Q: This site on a MarR family transcriptional regulator from a Myxococcales bacterium mixes oily side chains with polar groups. How can a binder cover the first without stranding the second away from water? The starting point is a 63-residue helical minibinder.

Target: MRQLPPGTRTDVDARRAQVDLFLALGRIQAVVQRRTAELFEAEGLGQITPAQSNVLMVVFQARRPITAREIARTLGVAEPTVSRFIKALERDGWVRRAPDPGDKRARLIEATAKARAALPRFIHMANLLMDQAFGGLEPAGMRGLCEGVSRIVANLSPDEG

Starting binder: SEEKRREIEEAFKFLDEANARLAKVAREYAKKHGLSLDDVDEKIAAATHLLRLMLYQLLRASS

Co-folded model of the target and the binder:
Amino acid sequence: MRQLPPGTRTDVDARRAQVDLFLALGRIQAVVQRRTAELFEAEGLGQITPAQSNVLMVVFQARRPITAREIARTLGVAEPTVSRFIKALERDGWVRRAPDPGDKRARLIEATAKARAALPRFIHMANLLMDQAFGGLEPAGMRGLCEGVSRIVANLSPDEG
Amino acid sequence: SEEKRREIEEAFKFLDEANARLAKVAREYAKKHGLSLDDVDEKIAAATHLLRLMLYQLLRASS
Repeated sequence: MRQLPPGTRTDVDARRAQVDLFLALGRIQAVVQRRTAELFEAEGLGQITPAQSNVLMVVFQARRPITAREIARTLGVAEPTVSRFIKALERDGWVRRAPDPGDKRARLIEATAKARAALPRFIHMANLLMDQAFGGLEPAGMRGLCEGVSRIVANLSPDEG
Repeated sequence: SEEKRREIEEAFKFLDEANARLAKVAREYAKKHGLSLDDVDEKIAAATHLLRLMLYQLLRASS
């Protein structure tokens, strides 16, 4: 066990709790991804991956046909990666590609009728996950969590205004 | 309402900007250490999925 010299000692218990919190926050992402995959299977969507589903959601969010470049920019991944996801989505009938009438070099991506019909199932999955994730979290606890996270963010993000 | 719609659209922008910064770091790390870029990009592309679903649902419910 390492001990700090007197007068320079950091409160080890408080530091331990801070580290544990950051590690717990990091685990949330992994747990969410795993539970999402389980919910996809339960909703009959096991053939679509969370990454592919997110591409489809970017298409829904756009509310207009968009390019693979736009999707790649939004998701922070390479265009070839997005093209691979789009090809899989197209093969399974979730999206279609069409030439841009104003630019024949561009391909526009849009959701199909199958995708639009399935949107309530994606929304249902999101509601189930939210209910599970926040089950048992009382309003005061939620407020405390939000306030704490906001304070940490503010402490590390000096006001630029 | 228009104010609520604007707030949700700003949240989408914040989500994508934050993800872009993380994605850049993750991709640079993967390249430097010879990790599979396809695997890293799969995780990056999935990273904002739940929040995008939640924001989209809120946008649709907004009035």

A: Each candidate puts that question to the best design so far by mutating the binder. None of these binders has been made or assayed, so every structure and binding effect is a prediction.

Q: What do Phe12→Ser, Ile44→Leu and Ala45→Val do together?

A: They give a poorer predicted binder. Ser12 hydrogen-bonds to target Gln61, where the phenylalanine rested. On the binder's second helix, Leu44 only grazes target Val77, which isoleucine sat against, while Val45 now reaches it. The fit there may be sensitive to shape, but no single mutation can be blamed.

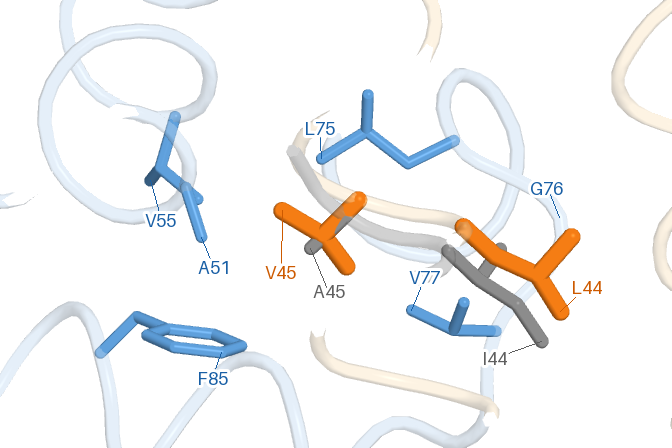
Ala45→Val and Ile44→Leu near target Ala51, Val77 and Phe85, with old side chains gray, new ones orange and target residues blue. The close-ups each come from a single predicted structure, whose polar contacts are dashed; the text follows the consensus of the predictions, so the two can differ.

Q: And Glu42→Tyr with Ala47→Ile?

A: The calculation strongly disfavors them. Tyr42 still leans on target Phe85 but lacks the charge for glutamate's salt bridge to target Arg84. Ile47, like the alanine, only brushes target Gln29 and Gln33, so its bulk adds little contact.

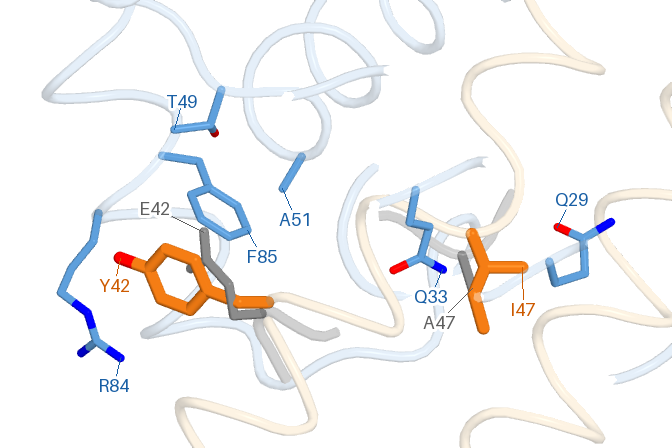
Glu42→Tyr and Ala47→Ile with target Gln29, Gln33, Arg84 and Phe85.

Q: What about Asp41→Tyr and Tyr56→Trp?

A: The modelled interaction gets much weaker. Tyr41 gives up aspartate's hydrogen bond to target Thr81, and Trp56 trades target Met57 for Ile123. Binder Glu42 finds new hydrogen bonds, but the first helix loses its hold on target Leu75 and Gly76. The larger rings may shift how the binder sits.

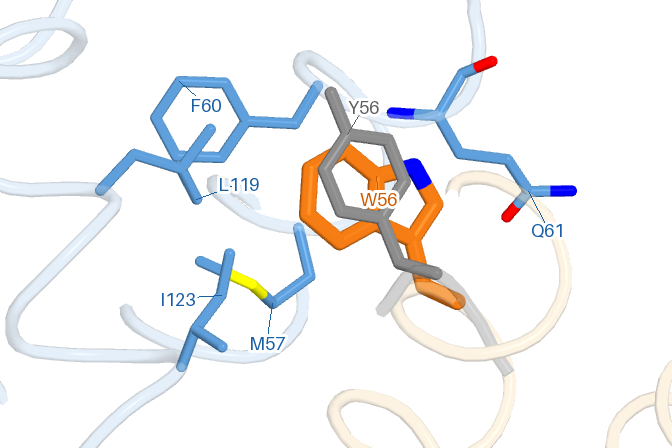
Tyr56→Trp among target Met57, Phe60, Gln61, Leu119 and Ile123.

Q: How do Ala46→Tyr and Arg52→Tyr fare?

A: This is expected to be a far weaker binder, and it cannot be placed reliably on the target. Ala46 nestles against target Pro50 and Ala51, where a ring may not fit. Arg52 hydrogen-bonds to target Asn54 and Gln61, a bridge that tyrosine probably cannot reproduce.

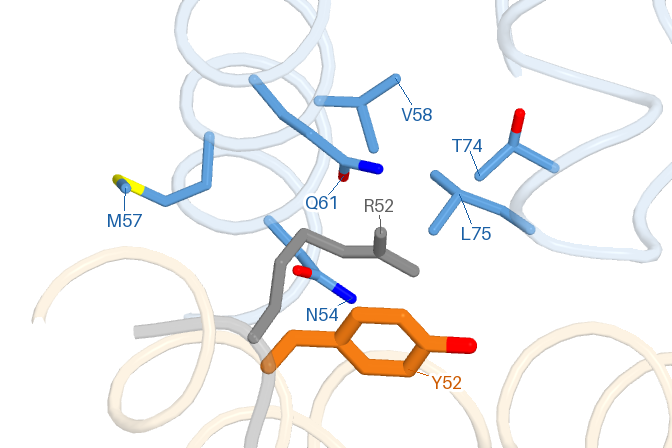
Arg52→Tyr, overlaid on the earlier design's pose, near target Asn54, Met57, Val58 and Gln61.

Q: What does Val25→Ala do alone?

A: It makes a better predicted binder and is carried forward. Neither side chain at this first-helix position keeps any steady contact with the target, so the contacts do not explain the gain.

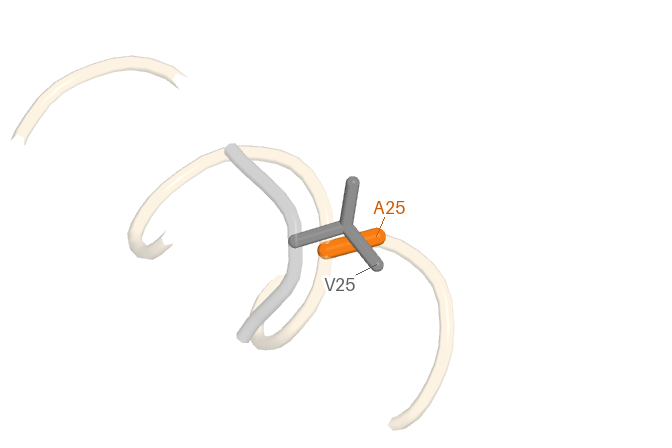
Val25→Ala, with no target residue near enough to draw.

Q: What follows from Phe12→Ser with Glu42→Gln?

A: Predicted binding is essentially unchanged, and neither is kept. Ser12 again swaps ring contact for a hydrogen bond to target Gln61. Gln42 lies against target Phe85 as glutamate does. In the best design so far, Glu42 already lacks its salt bridge, which may make the charge dispensable.

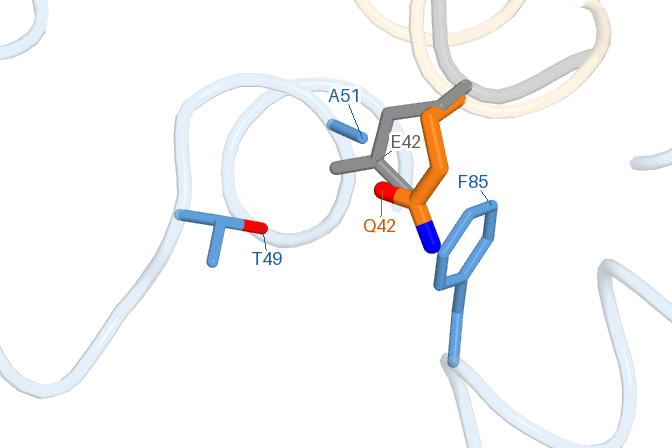
Glu42→Gln beside target Thr49, Ala51 and Phe85.

Q: And Asp41→Phe, Ala46→Gly and Tyr56→Phe?

A: They are heavily disfavored by the calculation, which settles on no dependable complex. Phenylalanine cannot supply Asp41's hydrogen bonds to target Thr81 and the backbone of target Ala78. Glycine removes the methyl facing target Pro50 and can loosen a helix, while position 56 loses its hydroxyl. Their separate costs are unknown.

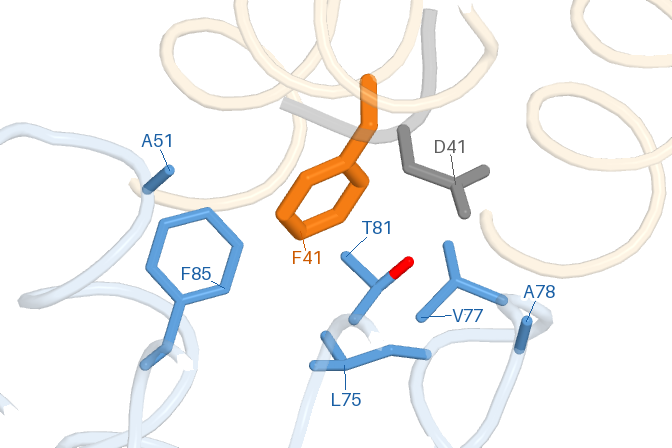
Asp41→Phe near target Val77, Ala78, Thr81 and Phe85.

Q: What happens with Leu50→Met, Leu53→Asp and Gln57→Thr?

A: The candidate is a much poorer predicted binder, with an uncertain position on the target. The original residues cover a largely hydrophobic patch, with Leu53 against target Met57, Phe122 and Ala126. Burying aspartate's charge there is a plausible cause, though it is not isolated.

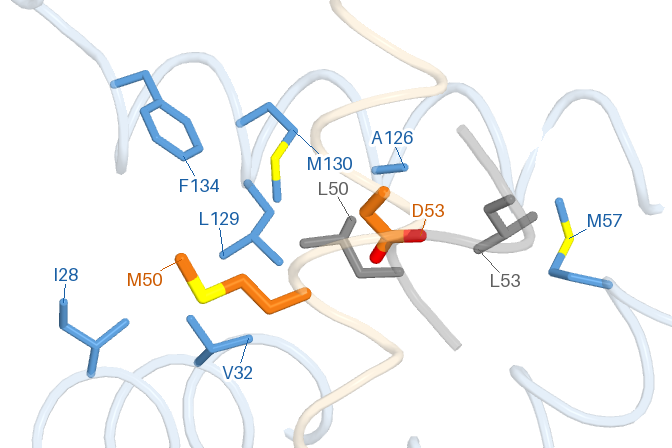
Leu50→Met and Leu53→Asp with target Val32, Met57, Ala126, Leu129 and Met130.

Q: How about Arg27→Lys, His49→Glu and Arg52→Leu?

A: A far weaker binder is expected, and no trustworthy arrangement emerges. Arg27 is peripheral, but His49 touches target Phe40 and hydrogen-bonds to target Ser53. Glutamate would bring charge into that partly oily pocket, and leucine cannot replace Arg52's hydrogen bonds.

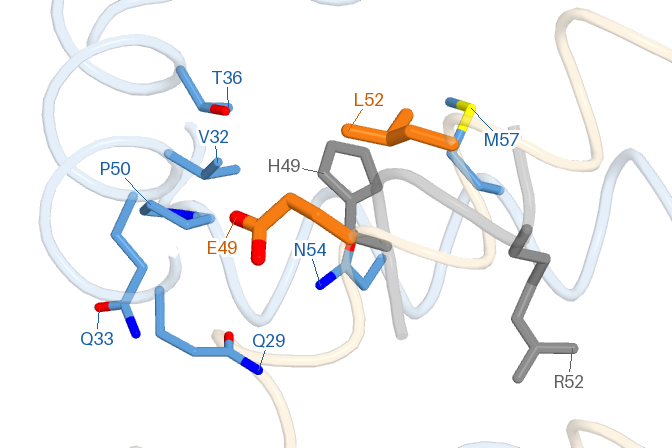
His49→Glu and Arg52→Leu with target Thr36, Pro50, Asn54 and Met57.

Q: What of Phe12→Ile, Ala46→Leu and Arg52→Lys?

A: The calculation sharply disfavors this candidate and leaves its placement unresolved. Judging from the old contacts, Leu46 may crowd target Pro50 and Ala51. Lysine keeps the charge but lacks arginine's broad hydrogen-bonding head, and Ile12 removes the ring beside target Gln61.

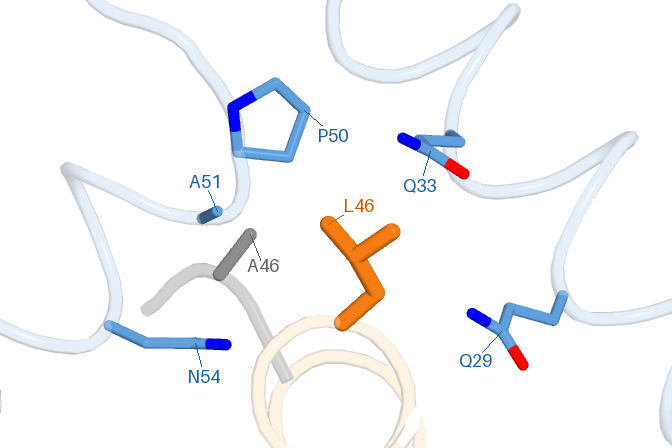
Ala46→Leu near target Pro50, Ala51 and Asn54.

Q: And Asp41→Met with Tyr56→Val?

A: The modelled interaction becomes far weaker. Met41 only skims the target, without aspartate's hydrogen bonds, and the short Val56 no longer reaches target Leu119. New hydrogen bonds from binder Arg27 and Ser63 apparently do not compensate.

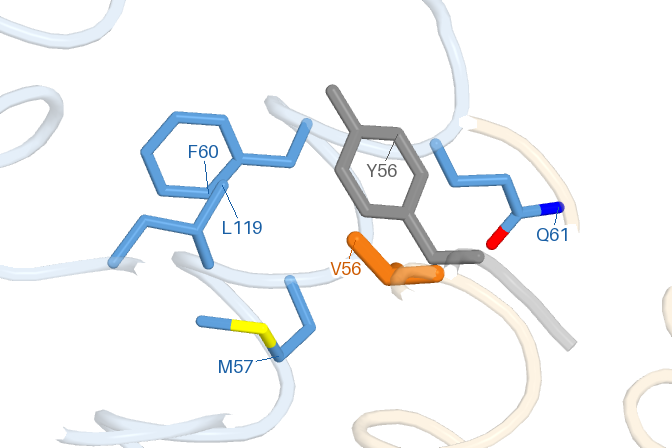
Tyr56→Val among target Met57, Phe60, Gln61 and Leu119.

Q: What does Asp16→Leu do?

A: It yields a much poorer predicted binder. Asp16, on the first helix, lightly touches target Gln61 and Thr74, whereas leucine makes no lasting contact. Binder Asn19 also loses its hydrogen bond to the backbone of target Leu75. This edge seems to prefer a polar side chain.

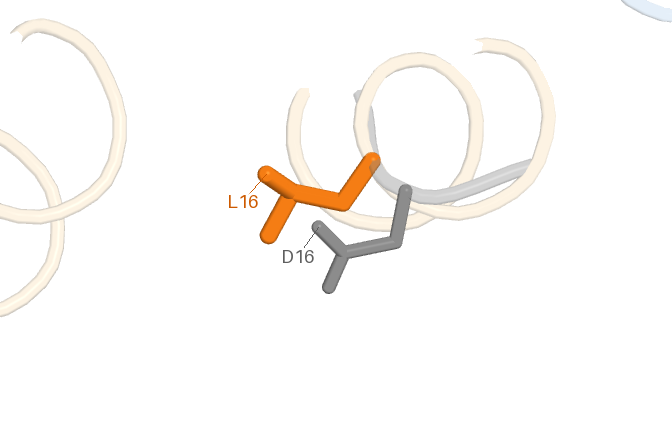
Asp16→Leu, with the old binder overlaid on the new pose and no target residue near enough to draw.

Q: And Asp16→Glu together with His49→Phe?

A: The modelled interaction gets stronger, and both are kept. The longer Glu16 hydrogen-bonds to target Gln61 and rests on Thr74. Phe49 gives up histidine's hydrogen bond to target Ser53 but retains its neighbours and adds target Thr36, Met57, Phe122 and Met125. A nonpolar ring plausibly suits this pocket better, although either mutation could supply the gain.

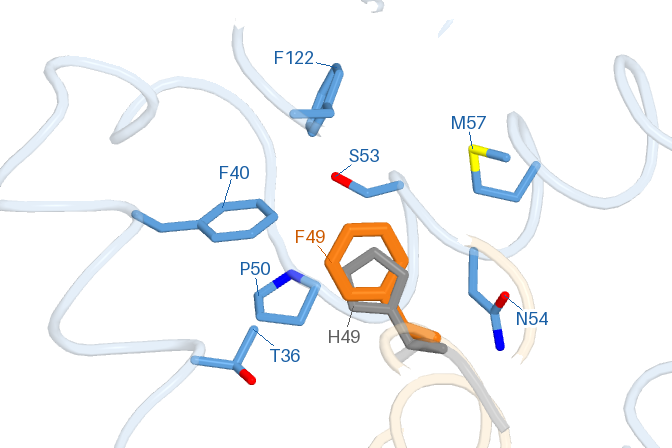
His49→Phe among target Thr36, Phe40, Ser53, Met57 and Phe122.

Q: How do Asp38→Glu, Leu53→Val and Arg60→Leu fare?

A: They are favored by the calculation, and all three carry forward. Glu38 preserves aspartate's salt bridge to target Arg84 and also lies along that side chain. Val53 stays on target Met57, Ile123 and Ala126 but leaves Phe122, while Leu60 drops arginine's faint contacts. The closer fit at Arg84 may help, but the credit cannot be divided.

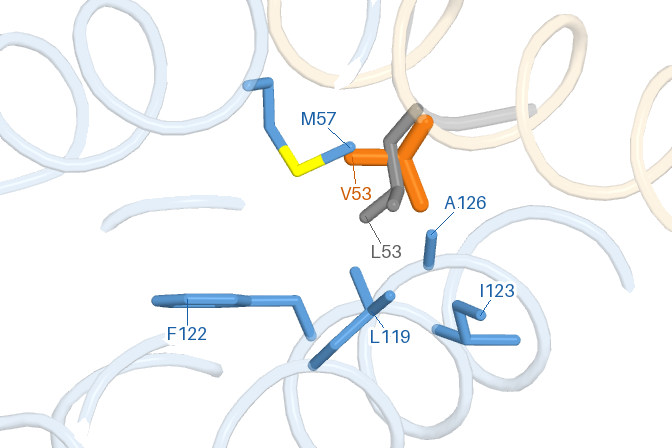
Leu53→Val near target Met57, Phe122, Ile123 and Ala126.

Q: What about Ala47→Val?

A: This is expected to be a much weaker binder. The backbone of Ala47 hydrogen-bonds to target Gln29, and with valine the position disengages. A branched side chain may obstruct that close approach or suit the helix less well. The earlier candidate containing Ile47 is consistent with either idea.

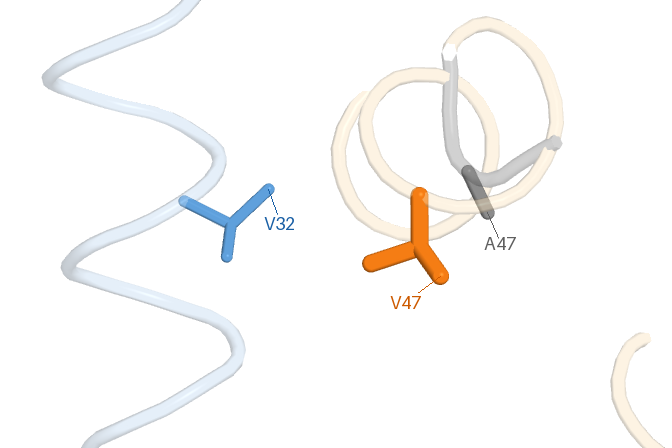
Ala47→Val near target Val32, with the old binder overlaid on the new pose.

Q: What comes of Glu17→Arg?

A: The modelled interaction stays about level, so Glu17 remains. Neither residue engages the target, which may be why reversing the charge matters little. A new contact between binder Leu59 and target Arg63 brings no evident benefit.

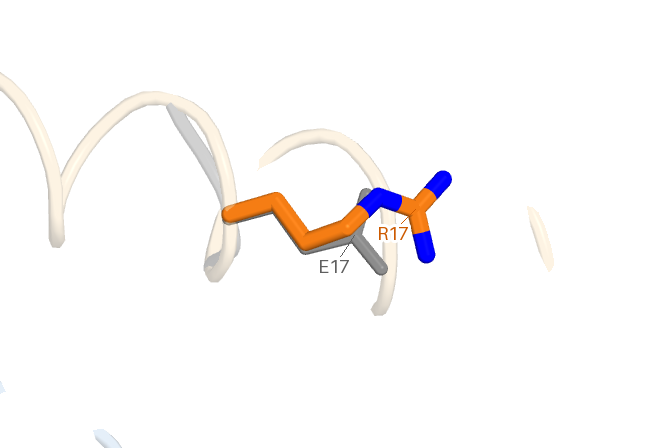
Glu17→Arg, with no target residue within drawing distance.

Q: And Ala23→Gly with Ile44→Val?

A: The calculation has no real preference, and they are set aside. Val44 holds target Val77 as isoleucine does, while Gly23 retains only a trace of alanine's contact with target Gly76. Binder Asn19 settles against target Leu75, but binder Glu16 loses its hydrogen bond.

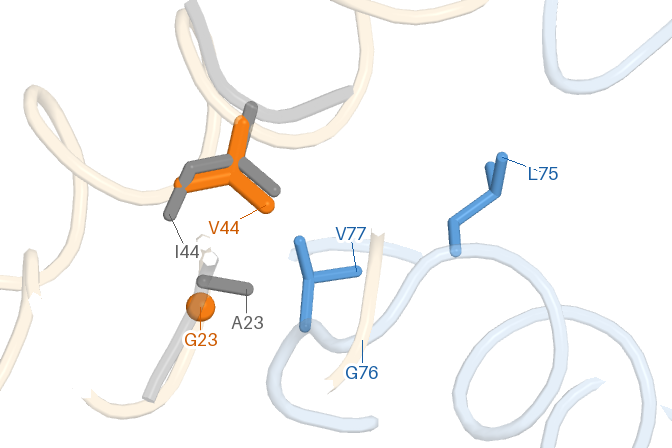
Ile44→Val and Ala23→Gly beside target Leu75, Gly76 and Val77.

Q: What do Met54→Ala and Gln57→Ala do?

A: They give a comparable predicted binder and are not adopted. Ala54 loses methionine's contacts with target Asn127 and Met130, while Ala57 still meets target Ile123. Binder Val53 gains target Phe122, and binder Ala47 loses its backbone hydrogen bond. The long side chains appear dispensable, and losing that bond alone probably does not explain the Val47 result.

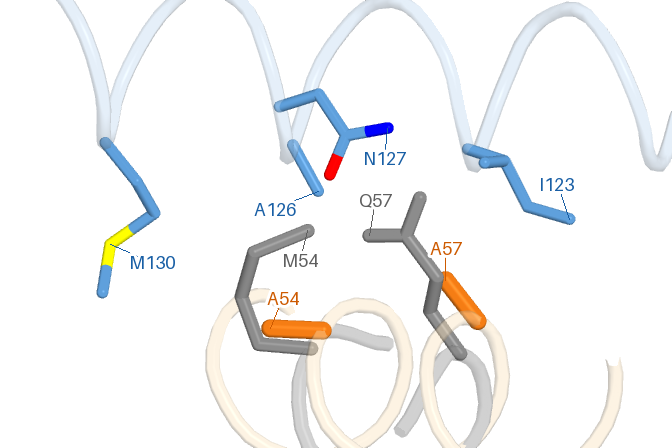
Met54→Ala and Gln57→Ala with target Ile123, Ala126, Asn127 and Met130.

Q: How does Leu50→Met fare by itself?

A: Expected binding hardly moves, so leucine stays. Methionine keeps target Ala126 and Leu129, leaves Met130, and reaches Met125 and Thr36, which binder Phe49 relinquishes. This tolerance suggests that Met50 is not the main problem in the earlier candidate containing Asp53, although the surrounding sequence differs.

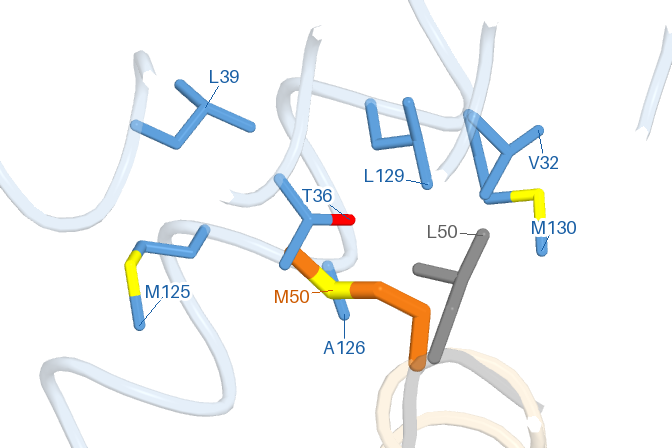
Leu50→Met among target Thr36, Met125, Ala126, Leu129 and Met130.

Q: Which design is best overall?

A: The one combining Asp16→Glu, Val25→Ala, Asp38→Glu, His49→Phe, Leu53→Val and Arg60→Leu. It is a far better predicted binder than the start, and its interface is modelled with confidence.

Final binder: SEEKRREIEEAFKFLEEANARLAKAAREYAKKHGLSLEDVDEKIAAATFLLRVMLYQLLLASS

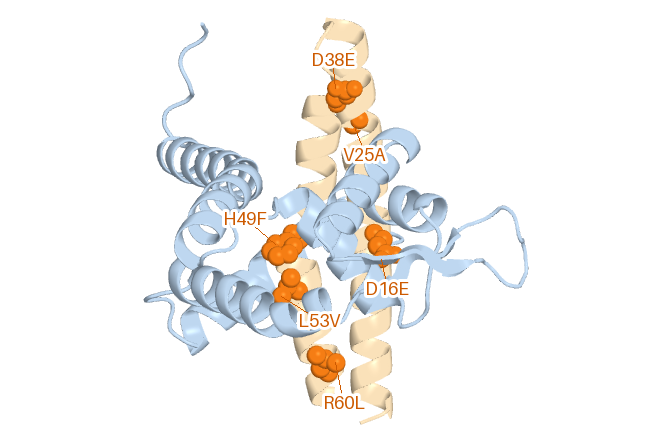
The whole final complex, with the target pale blue, the binder pale orange and side chains that differ from the start as orange spheres.

Q: So what does this target want from a binder?

A: The predictions favor a hydrophobic face on the binder's second helix: Phe49 in the pocket by target Phe40 and Phe122, nonpolar residues at 50 and 53, and Tyr56 spanning target Met57 and Leu119. Around it they favor polar partners, with Asp41 at target Ala78 and Thr81, Arg52 at target Asn54 and Gln61, and Glu38 at target Arg84. From the first helix, Glu16 meets target Gln61 and Asn19 meets the target's backbone.

They also favor alanine at binder positions 45 to 47, where the helix runs close to the target. They disfavor added bulk there, leucine at 16, negative charge at 49 or 53, and replacing Asp41 or Arg52. Of these warnings, only Val47 and Leu16 rest on single mutations, and the rest are inferred from combinations. Binder positions 17, 54 and 57 appear more forgiving.